Engineer: The target is a bacterial type II toxin of the PemK/MazF family: MRWWPEPMAGDIAWCHFPDNVHPKPKPRPALIILTKEDDEGRIFVSVAYGTSQKTDRLYRGEFRVTKGEHPAAYASAGLSYDTKFDLSKTLDLPYNDDYFSVPNHAPHGQIPKLGTLHPSMVRIAAAAFAATRKQA

The starting antibody Fv, numbered sequentially along each chain, is: VH: QVQLQESGPGLVKPSQTLSLSCTVSGGSVRSMFELWSWIRQYPGKGLEWIGYILPSGITVYNPSLKSRITISQHTSENQFSLKLNSVTVADTAVYYCARILLVDPDGEEEAIWGQGTMVTVSS VL: QSVLTQPPSASGSPGQSVTISCTGTSSDVSSSDSVSWYQHHPGKAPKLIISENSKRPSGVPDRFSGSKSGNTASLTVSGLQAEDEAEYYCSSFLKNVTIVFGGGTKLTVL

This is the structural model for those sequences.
């Protein structure tokens, strides 16, 4: 088991989101919301799921990054497809190779990084997160 | 626990550049929504926000000051800085650095301030 | 001149309750923006006592409470104690981007 170096919050990581069926599902873009360091220096992250499915529809807690609407953010995030992130469904994961793998072509070297959420999208992500707390 | 400490000269001559640093120490949690901020208070007056920098590097400045402000991050040194150009006596104040959260995804410390540093602008 | 208006002073006797208002006076301040409250004893760092309109950070006594209705946020200090004598500032975002502080309220404990 290999622990990765600490990422920046706001990075887009290449993440094998756990599910009830597969121990290491196909990797997806993940937005790192938080980084946490324990007493032994191990890094844990809170991540929001990224999907290329149904990006033309946004539910409460979602925002999207598309090549057409946000070309700079799409490139900065290292995306290959229009992607939406769901901040209503965050997950805490150890930042190790059980859950994170190096993307194809290693665009940032031997770390599980696709890119970084462009600064222009941070307020939009914050609004999506805030909407998860105003569920009526 | 995150702690913030301001450093820099306490006396600056008019027309010079005020330079302050904020050292960030402690804390086991970092958020993408952190606003690394500078705030000041004139003697006997209220608080005035100067600007902030996000972890991503984007800066947002108070429009009344923006032509004179530069805020930078120095992540390898766990610091962020304020430069205020062309100071006058009107810039005499206590200067605070603070981490303010745009939103609080972890539900913990949402704003943390340094103790402040007095800066006097005088010839 | 702030776009968040607070009374310049408030007072109460020990054991009583005092409410401090914070009203948005500009169309640029949205009624949906979160309001924070800071306690500031002169010579010390400001301390966050209410966030997200009504949330108390860890270590803040439950005699501090916050609420918001429309463009007006309120801070209530119940069971008033001598150490509550301080300056109190509301804060919010202007157009969801810039930070604004109210003009401050000096709370006196009689």
């Amino acid at each position: 088991m290999r622990w990765w170096p600490e990422p920046m919050a706001g990075d887009i990581a290449w993440c094998h989101f756990p599910d009830n069926v597969h121990p290491k599902p196909k990797p997806r873009p993940a937005l790192i919301i938080l980084t946490k360091e324990d007493d032994e220096g191990r890094i844990f992250v809170s991540v929001a799921y990224g999907t290329s499915q149904k990006t033309d529809r946004l539910y409460r807690g979602e925002f999207r990054v598309t090549k057409g609407e946000h070309p700079a953010a799409y490139a900065s995030a290292g995306l290959s497809y229009d992607t939406k992130f769901d901040l209503s469904k965050t997950l805490d994961l150890p930042y190790n190779d059980d859950y994170f793998s190096v993307p194809n072509h290693a665009p940032h070297g031997q770390i599980p990084k696709l890119g970084t959420l462009h600064p222009s999208m941070v307020r939009i992500a914050a609004a999506a997160f805030a909407a998860t707390r105003k569920q009526a | 626990q995150v702690q913030l400490q301001e450093s820099g000269p306490g006396l600056v001559k008019p027309s010079q550049t005020l330079s302050l640093s904020c050292t960030v120490s402690g804390g086991s949690v970092r958020s993408m929504f952190e606003l690394w901020s500078w705030i000041r208070q004139y003697p006997g007056k209220g608080l005035e926000w100067i600007g902030y920098i996000l972890p991503s590097g984007i800066t947002v400045y108070n429009p009344s000051l923006k032509s004179r402000i530069t805020i930078s991050q120095h992540t390898s040194e766990n610091q962020f800085s304020l430069k205020l150009n062309s100071v006058t006596v009107a810039d005499t104040a206590v200067y605070y650095c603070a981490r303010i959260l745009l939103v609080d995804p972890d539900g913990e410390e949402e704003a943390i301030w340094g103790q402040g540093t007095m800066v006097t602008v005088s010839s | 001149q702030s776009v968040l208006t607070q009374p310049p002073s408030a007072s109460g006797s020990p054991g009583q309750s005092v409410t401090i208002s914070c009203t948005g006076t500009s169309s640029d301040v949205s009624s949906s923006d979160s309001v924070s409250w800071y306690q500031h004893h002169p010579g010390k760092a400001p301390k966050l006592i209410i966030s997200e309109n009504s949330k108390r950070p860890s270590g803040v006594p439950d005699r501090f409470s916050g609420s918001k209705s429309g463009n007006t946020a309120s801070l209530t200090v119940s069971g008033l104690q001598a150490e509550d004598e301080a300056e109190y500032y509301c804060s919010s975002f202007l157009k969801n981007v810039t930070i604004v502080f109210g003009g401050g309220t000096k709370l006196t404990v009689l």

Where does it sit?

Analyst: It covers the target's helical face from P119 to R133 and the strand from L31 to E37. Heavy-chain CDR-H1 hydrogen-bonds along that strand, CDR-H2 meets P119 and V122, and CDR-H3 lies over A126 and F129. All structures and outcomes here come from computation, not experiment.

Engineer: The first mutant combines heavy-chain E34Q and P105I with light-chain N96D. Heavy-chain E34 has no lasting contact, P105 rests on target I33, L34 and F129, and light-chain N96 grazes target R123. What happens?

Analyst: It comes out ahead in the prediction and becomes the template. Heavy-chain Q34 stays clear, I105 covers target L34 and F129, and light-chain D96 forms a salt bridge with target R123. That charge pairing may help, but no swap is isolated.

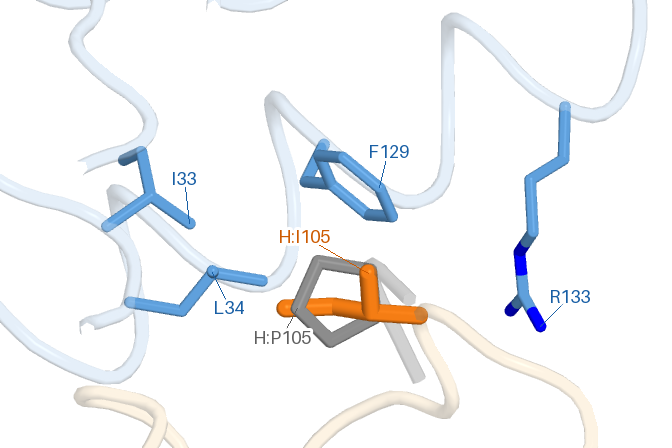
Heavy-chain P105I beside target I33, L34 and F129, with the old side chain gray, the new one orange and target residues blue. Throughout, dashed lines are the polar contacts of just the one model drawn; the text goes by what most predictions agree on, which may be fewer bonds.

Engineer: Next come heavy-chain M32Y and L102Q with light-chain D33Y. M32 nestles among target A9, G10, L31 and I33, L102 lies on V122, R123 and A126, and D33 pairs with R123.

Analyst: These are predicted to impair binding. Heavy-chain Y32 gains hydrogen bonds to the target backbone but leaves L31, Q102 keeps only V122, and light-chain Y33 makes no salt bridge. The lost packing and charge may outweigh the gains.

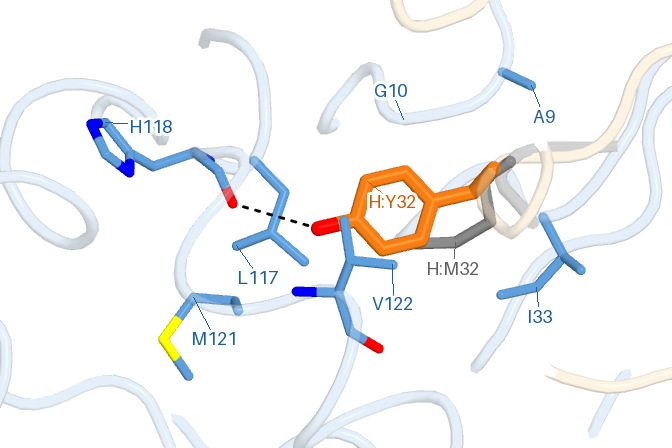
Heavy-chain M32Y near target I33, L117, H118 and V122.

Engineer: What about heavy-chain F33N and L102I with light-chain E52D? F33 covers target A125, A126 and F129, L102 sits as before, and E52 has no steady partner in the template.

Analyst: The mutant falls far behind in the prediction. Heavy-chain N33 only brushes target A126, whereas I102 retains leucine's contacts and light-chain D52 stays unpaired. Suspicion falls on losing the ring.

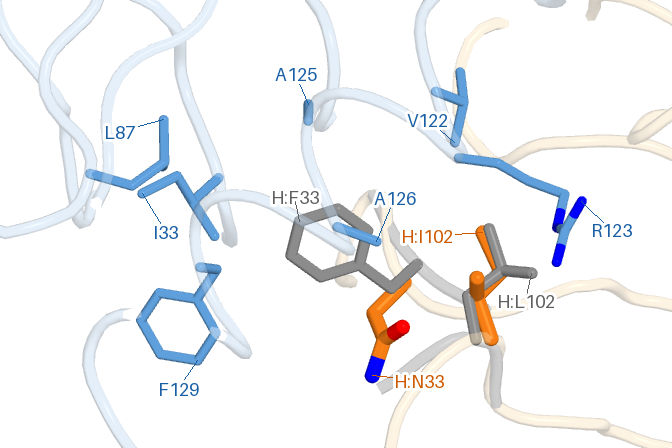
Heavy-chain L102I and F33N near target V122, R123, A125, A126 and F129.

Engineer: And heavy-chain F33I alone, at that patch of target A125, A126 and F129?

Analyst: It is predicted to destabilize the complex. Isoleucine reaches only A126, and heavy-chain I105 slips off target L34 and F129. Being hydrophobic seems insufficient without the ring's breadth.

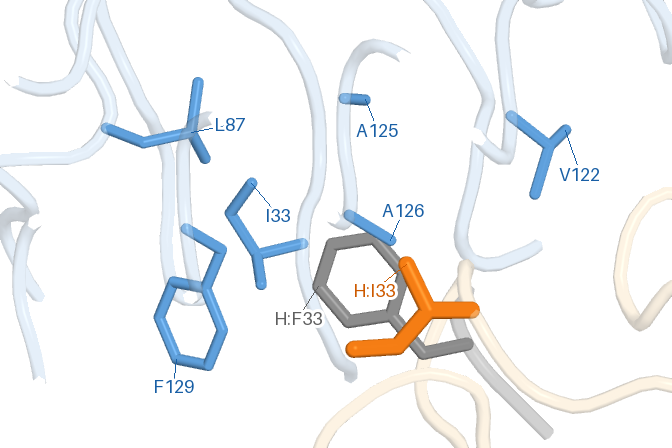
Heavy-chain F33I facing target A125, A126 and F129.

Engineer: How does heavy-chain F33N fare by itself on the same patch?

Analyst: It is predicted to impair binding severely, so this swap alone can explain the earlier large drop. The small polar amide hardly reaches target A126, probably leaving the nonpolar surface poorly covered.

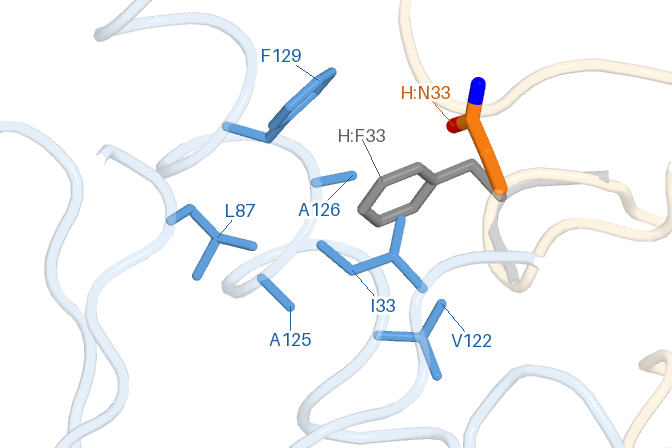
Heavy-chain F33N facing target A125, A126 and F129.

Engineer: Now take heavy-chain S56N with light-chain V97T. S56 skims target M8, A9 and T116, and V97 has no regular contact.

Analyst: The pair comes out behind in the prediction. Heavy-chain N56 settles against target T116, and light-chain T97 against P119 and S120. These added contacts don't explain the decline.

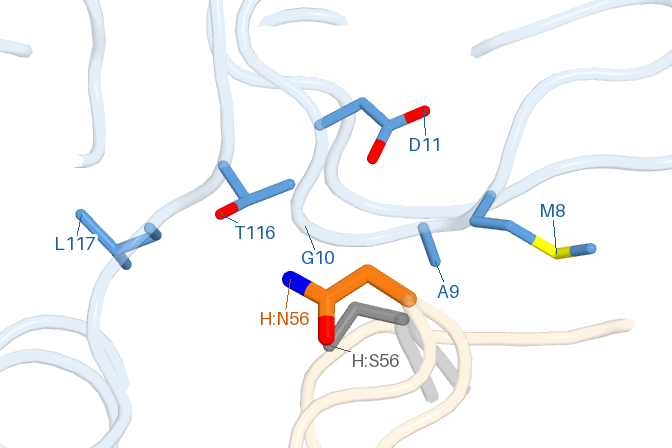
Heavy-chain S56N near target M8, A9 and T116.

Engineer: Light-chain F93 leans on target R123, and D96 forms a salt bridge with it. What do F93E and D96Y do?

Analyst: Together they are predicted to destabilize the complex. The roles trade places, with E93 making the bridge and Y96 the packing. Placement around this arginine apparently matters as well as chemistry.

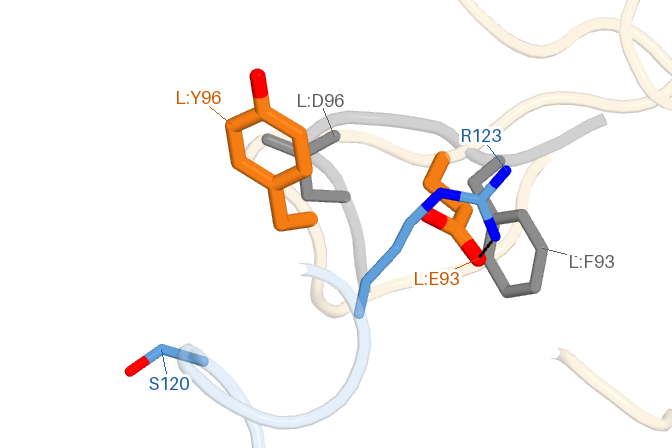
Light-chain D96Y and F93E near target S120 and R123.

Engineer: Heavy-chain I58 rests on target P119. What about I58R?

Analyst: It is predicted to improve binding, making this the template. Arginine keeps P119, adds target T116 and hydrogen-bonds to S76. Its long stem and polar tip plausibly suit this mixed surface, even though light-chain D96 loses its salt bridge.

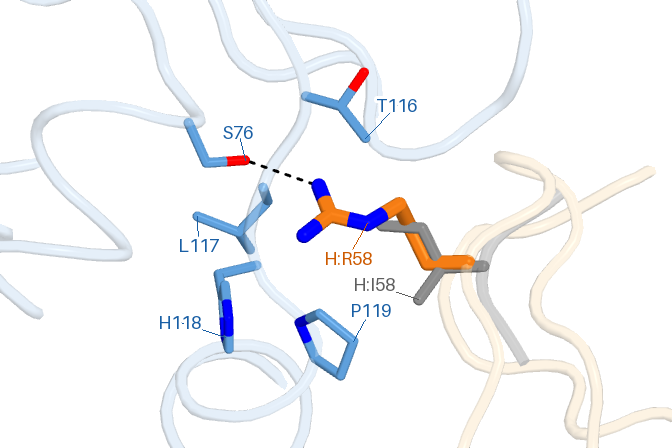
Heavy-chain I58R with target S76, T116 and P119.

Engineer: And heavy-chain F33A, where the ring still spans target A125, A126 and F129?

Analyst: The prediction puts it far behind. Alanine makes no lasting contact, and neighboring M32 loses target V122. As with isoleucine and asparagine, too little side chain seems to remain to cover the helix.

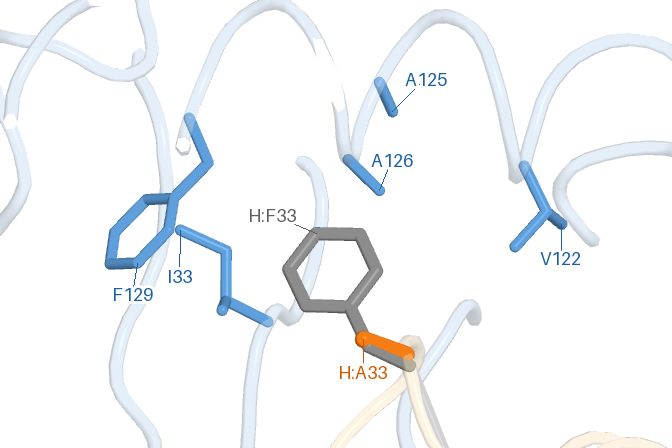
Heavy-chain F33A opposite target A125, A126 and F129.

Engineer: Consider heavy-chain P55M and V103I with light-chain F93Q. P55 grazes target M8 and A9, V103 contacts A126, F129 and A130, and F93 lies against R123.

Analyst: The mutant comes out level in the prediction, so the template stays. Heavy-chain M55 remains marginal, I103 adds target R133, and light-chain Q93 still meets R123. Heavy-chain F33 trades target F129 for V122, and L54 loses V122, so gains and losses may cancel.

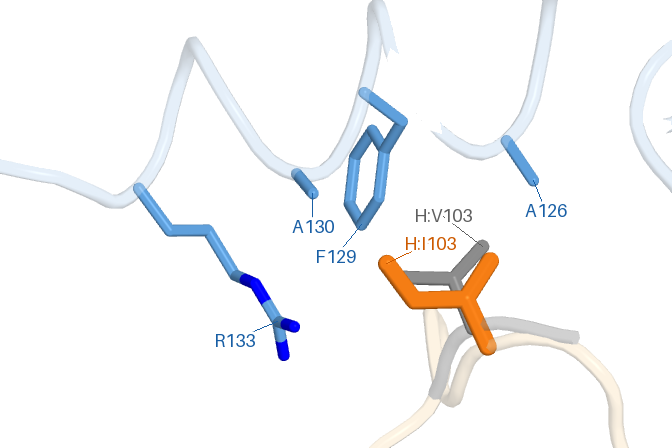
Heavy-chain V103I near target A126, F129, A130 and R133.

Engineer: Heavy-chain L102 lies across target V122, R123 and A126. What does L102Y do?

Analyst: Predicted binding is about unchanged, and it isn't kept. Tyrosine finds no steady contact, while heavy-chain R30 gains a salt bridge with target E37, perhaps compensating.

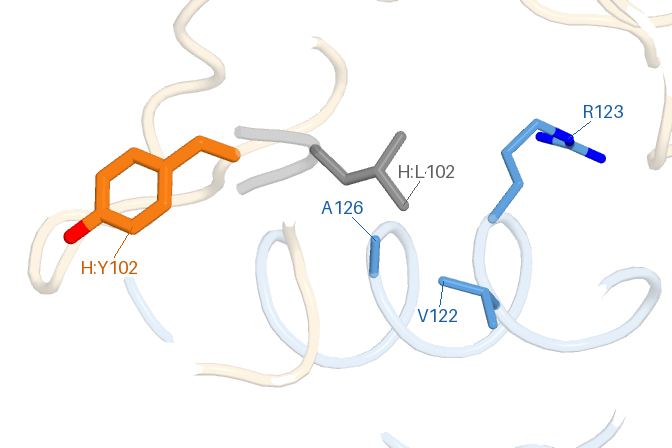
Heavy-chain L102Y near target V122, R123 and A126.

Engineer: Suppose heavy-chain Q34E and I105P restore the starting residues, alongside light-chain V97T. Q34 has no target partner, I105 touches L34 and F129, and V97 now meets S120 and R123.

Analyst: That is predicted to impair binding. Heavy-chain E34 remains unengaged, P105 keeps isoleucine's contacts, and light-chain T97 only skims the target. The contacts single out no culprit.

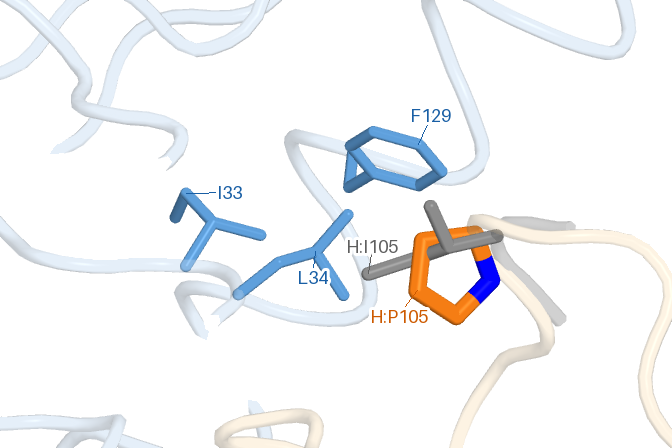
Heavy-chain I105P beside target I33, L34 and F129.

Engineer: What of heavy-chain L54Q, T59A and L102H? L54 covers target P119 and V122, T59 has no stable contact, and L102 touches V122, R123 and A126.

Analyst: They are predicted to destabilize the complex greatly. Q54 keeps P119 and hydrogen-bonds to the target L117 backbone but leaves V122, while A59 and H102 make no steady contact. Heavy-chain M32 loses V122 too. Uncovering that hydrophobic spot may be costly, though the swaps can't be separated.

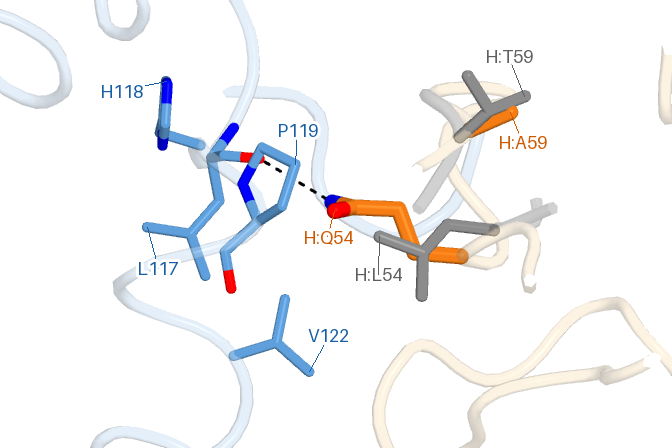
Heavy-chain L54Q and T59A near target L117, P119 and V122.

Engineer: Next is heavy-chain A111V with light-chain V97T. A111 makes no regular target contact, and V97 sits on S120 and R123.

Analyst: This comes out ahead in the prediction and becomes the template. Heavy-chain V111 also stays off the target, and light-chain T97 just brushes P119 and S120, so the contacts don't explain it. Valine might steady CDR-H3, but it isn't tested alone.

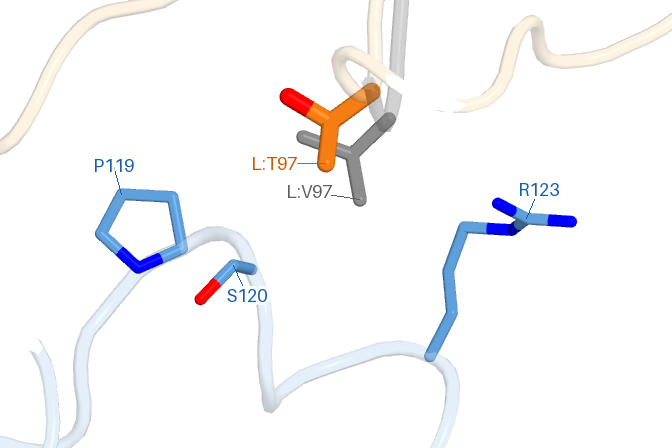
Light-chain V97T near target P119, S120 and R123.

Engineer: Heavy-chain I105 now lies against target R133 and bonds to it through its backbone, while light-chain F93 still meets R123. What about I105Q with F93Y?

Analyst: Predicted stability holds about steady, and the template stands. Heavy-chain Q105 only grazes target L34, F129 and R133. Light-chain Y93 keeps R123 and D96 regains its salt bridge, possibly offsetting that.

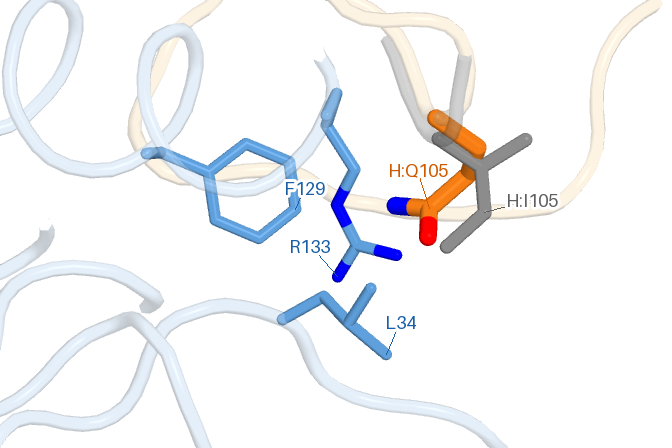
Heavy-chain I105Q near target L34, F129 and R133.

Engineer: And heavy-chain V29L with I105L? V29 touches target L34, and I105 holds R133.

Analyst: The prediction shows essentially a tie, so neither is adopted. L29 keeps target L34, L105 makes only glancing contacts, and heavy-chain R30 pairs with target E37. Position 105 appears fairly tolerant.

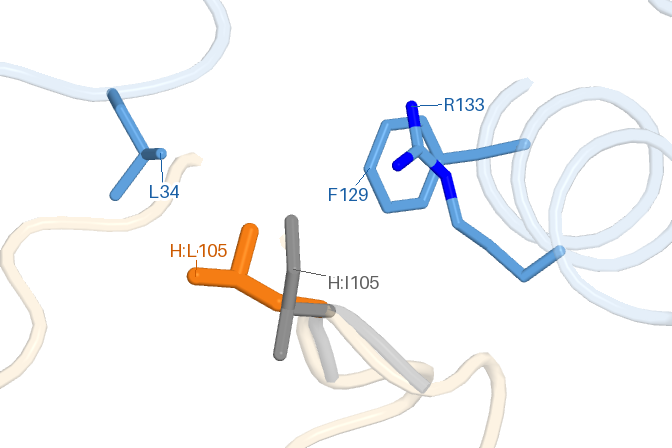
Heavy-chain I105L near target L34, F129 and R133.

Engineer: Which design is best overall?

Analyst: The one carrying heavy-chain E34Q, I58R, P105I and A111V with light-chain N96D and V97T. It comes out far ahead of the start in the prediction, with a confidently modelled interface: VH: QVQLQESGPGLVKPSQTLSLSCTVSGGSVRSMFQLWSWIRQYPGKGLEWIGYILPSGRTVYNPSLKSRITISQHTSENQFSLKLNSVTVADTAVYYCARILLVDIDGEEEVIWGQGTMVTVSS VL: QSVLTQPPSASGSPGQSVTISCTGTSSDVSSSDSVSWYQHHPGKAPKLIISENSKRPSGVPDRFSGSKSGNTASLTVSGLQAEDEAEYYCSSFLKDTTIVFGGGTKLTVL

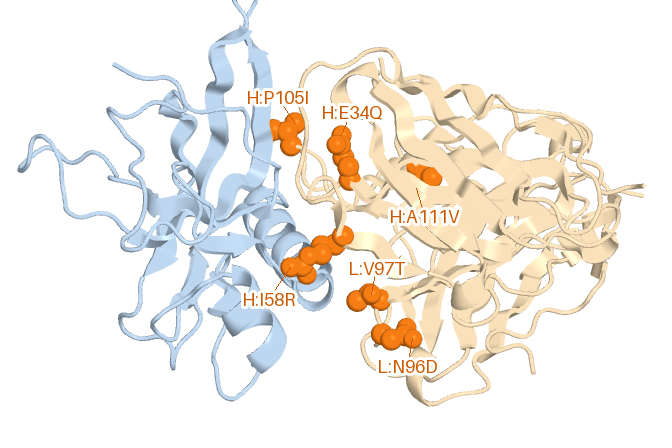
The final complex, with the target pale blue, the binder pale orange and side chains that differ from the start as orange spheres.

Engineer: So what does this target want?

Analyst: The predictions most clearly favor a broad aromatic at heavy-chain 33, over target A125, A126 and F129, and arginine at heavy-chain 58, reaching target S76 across P119. They retain the backbone bonds from heavy-chain R30 and M32 to the target strand.

On weaker evidence from combined swaps, they favor methionine at heavy-chain 32 against target L31 and I33, leucine at heavy-chain 54 over P119 and V122, and a branched hydrophobe at heavy-chain 103 on F129. Heavy-chain 102 and 105 allow some variation.

They argue against shrinking heavy-chain F33, trading nonpolar cover near target V122 for hydrogen bonds, and exchanging the light-chain ring and acid beside target R123.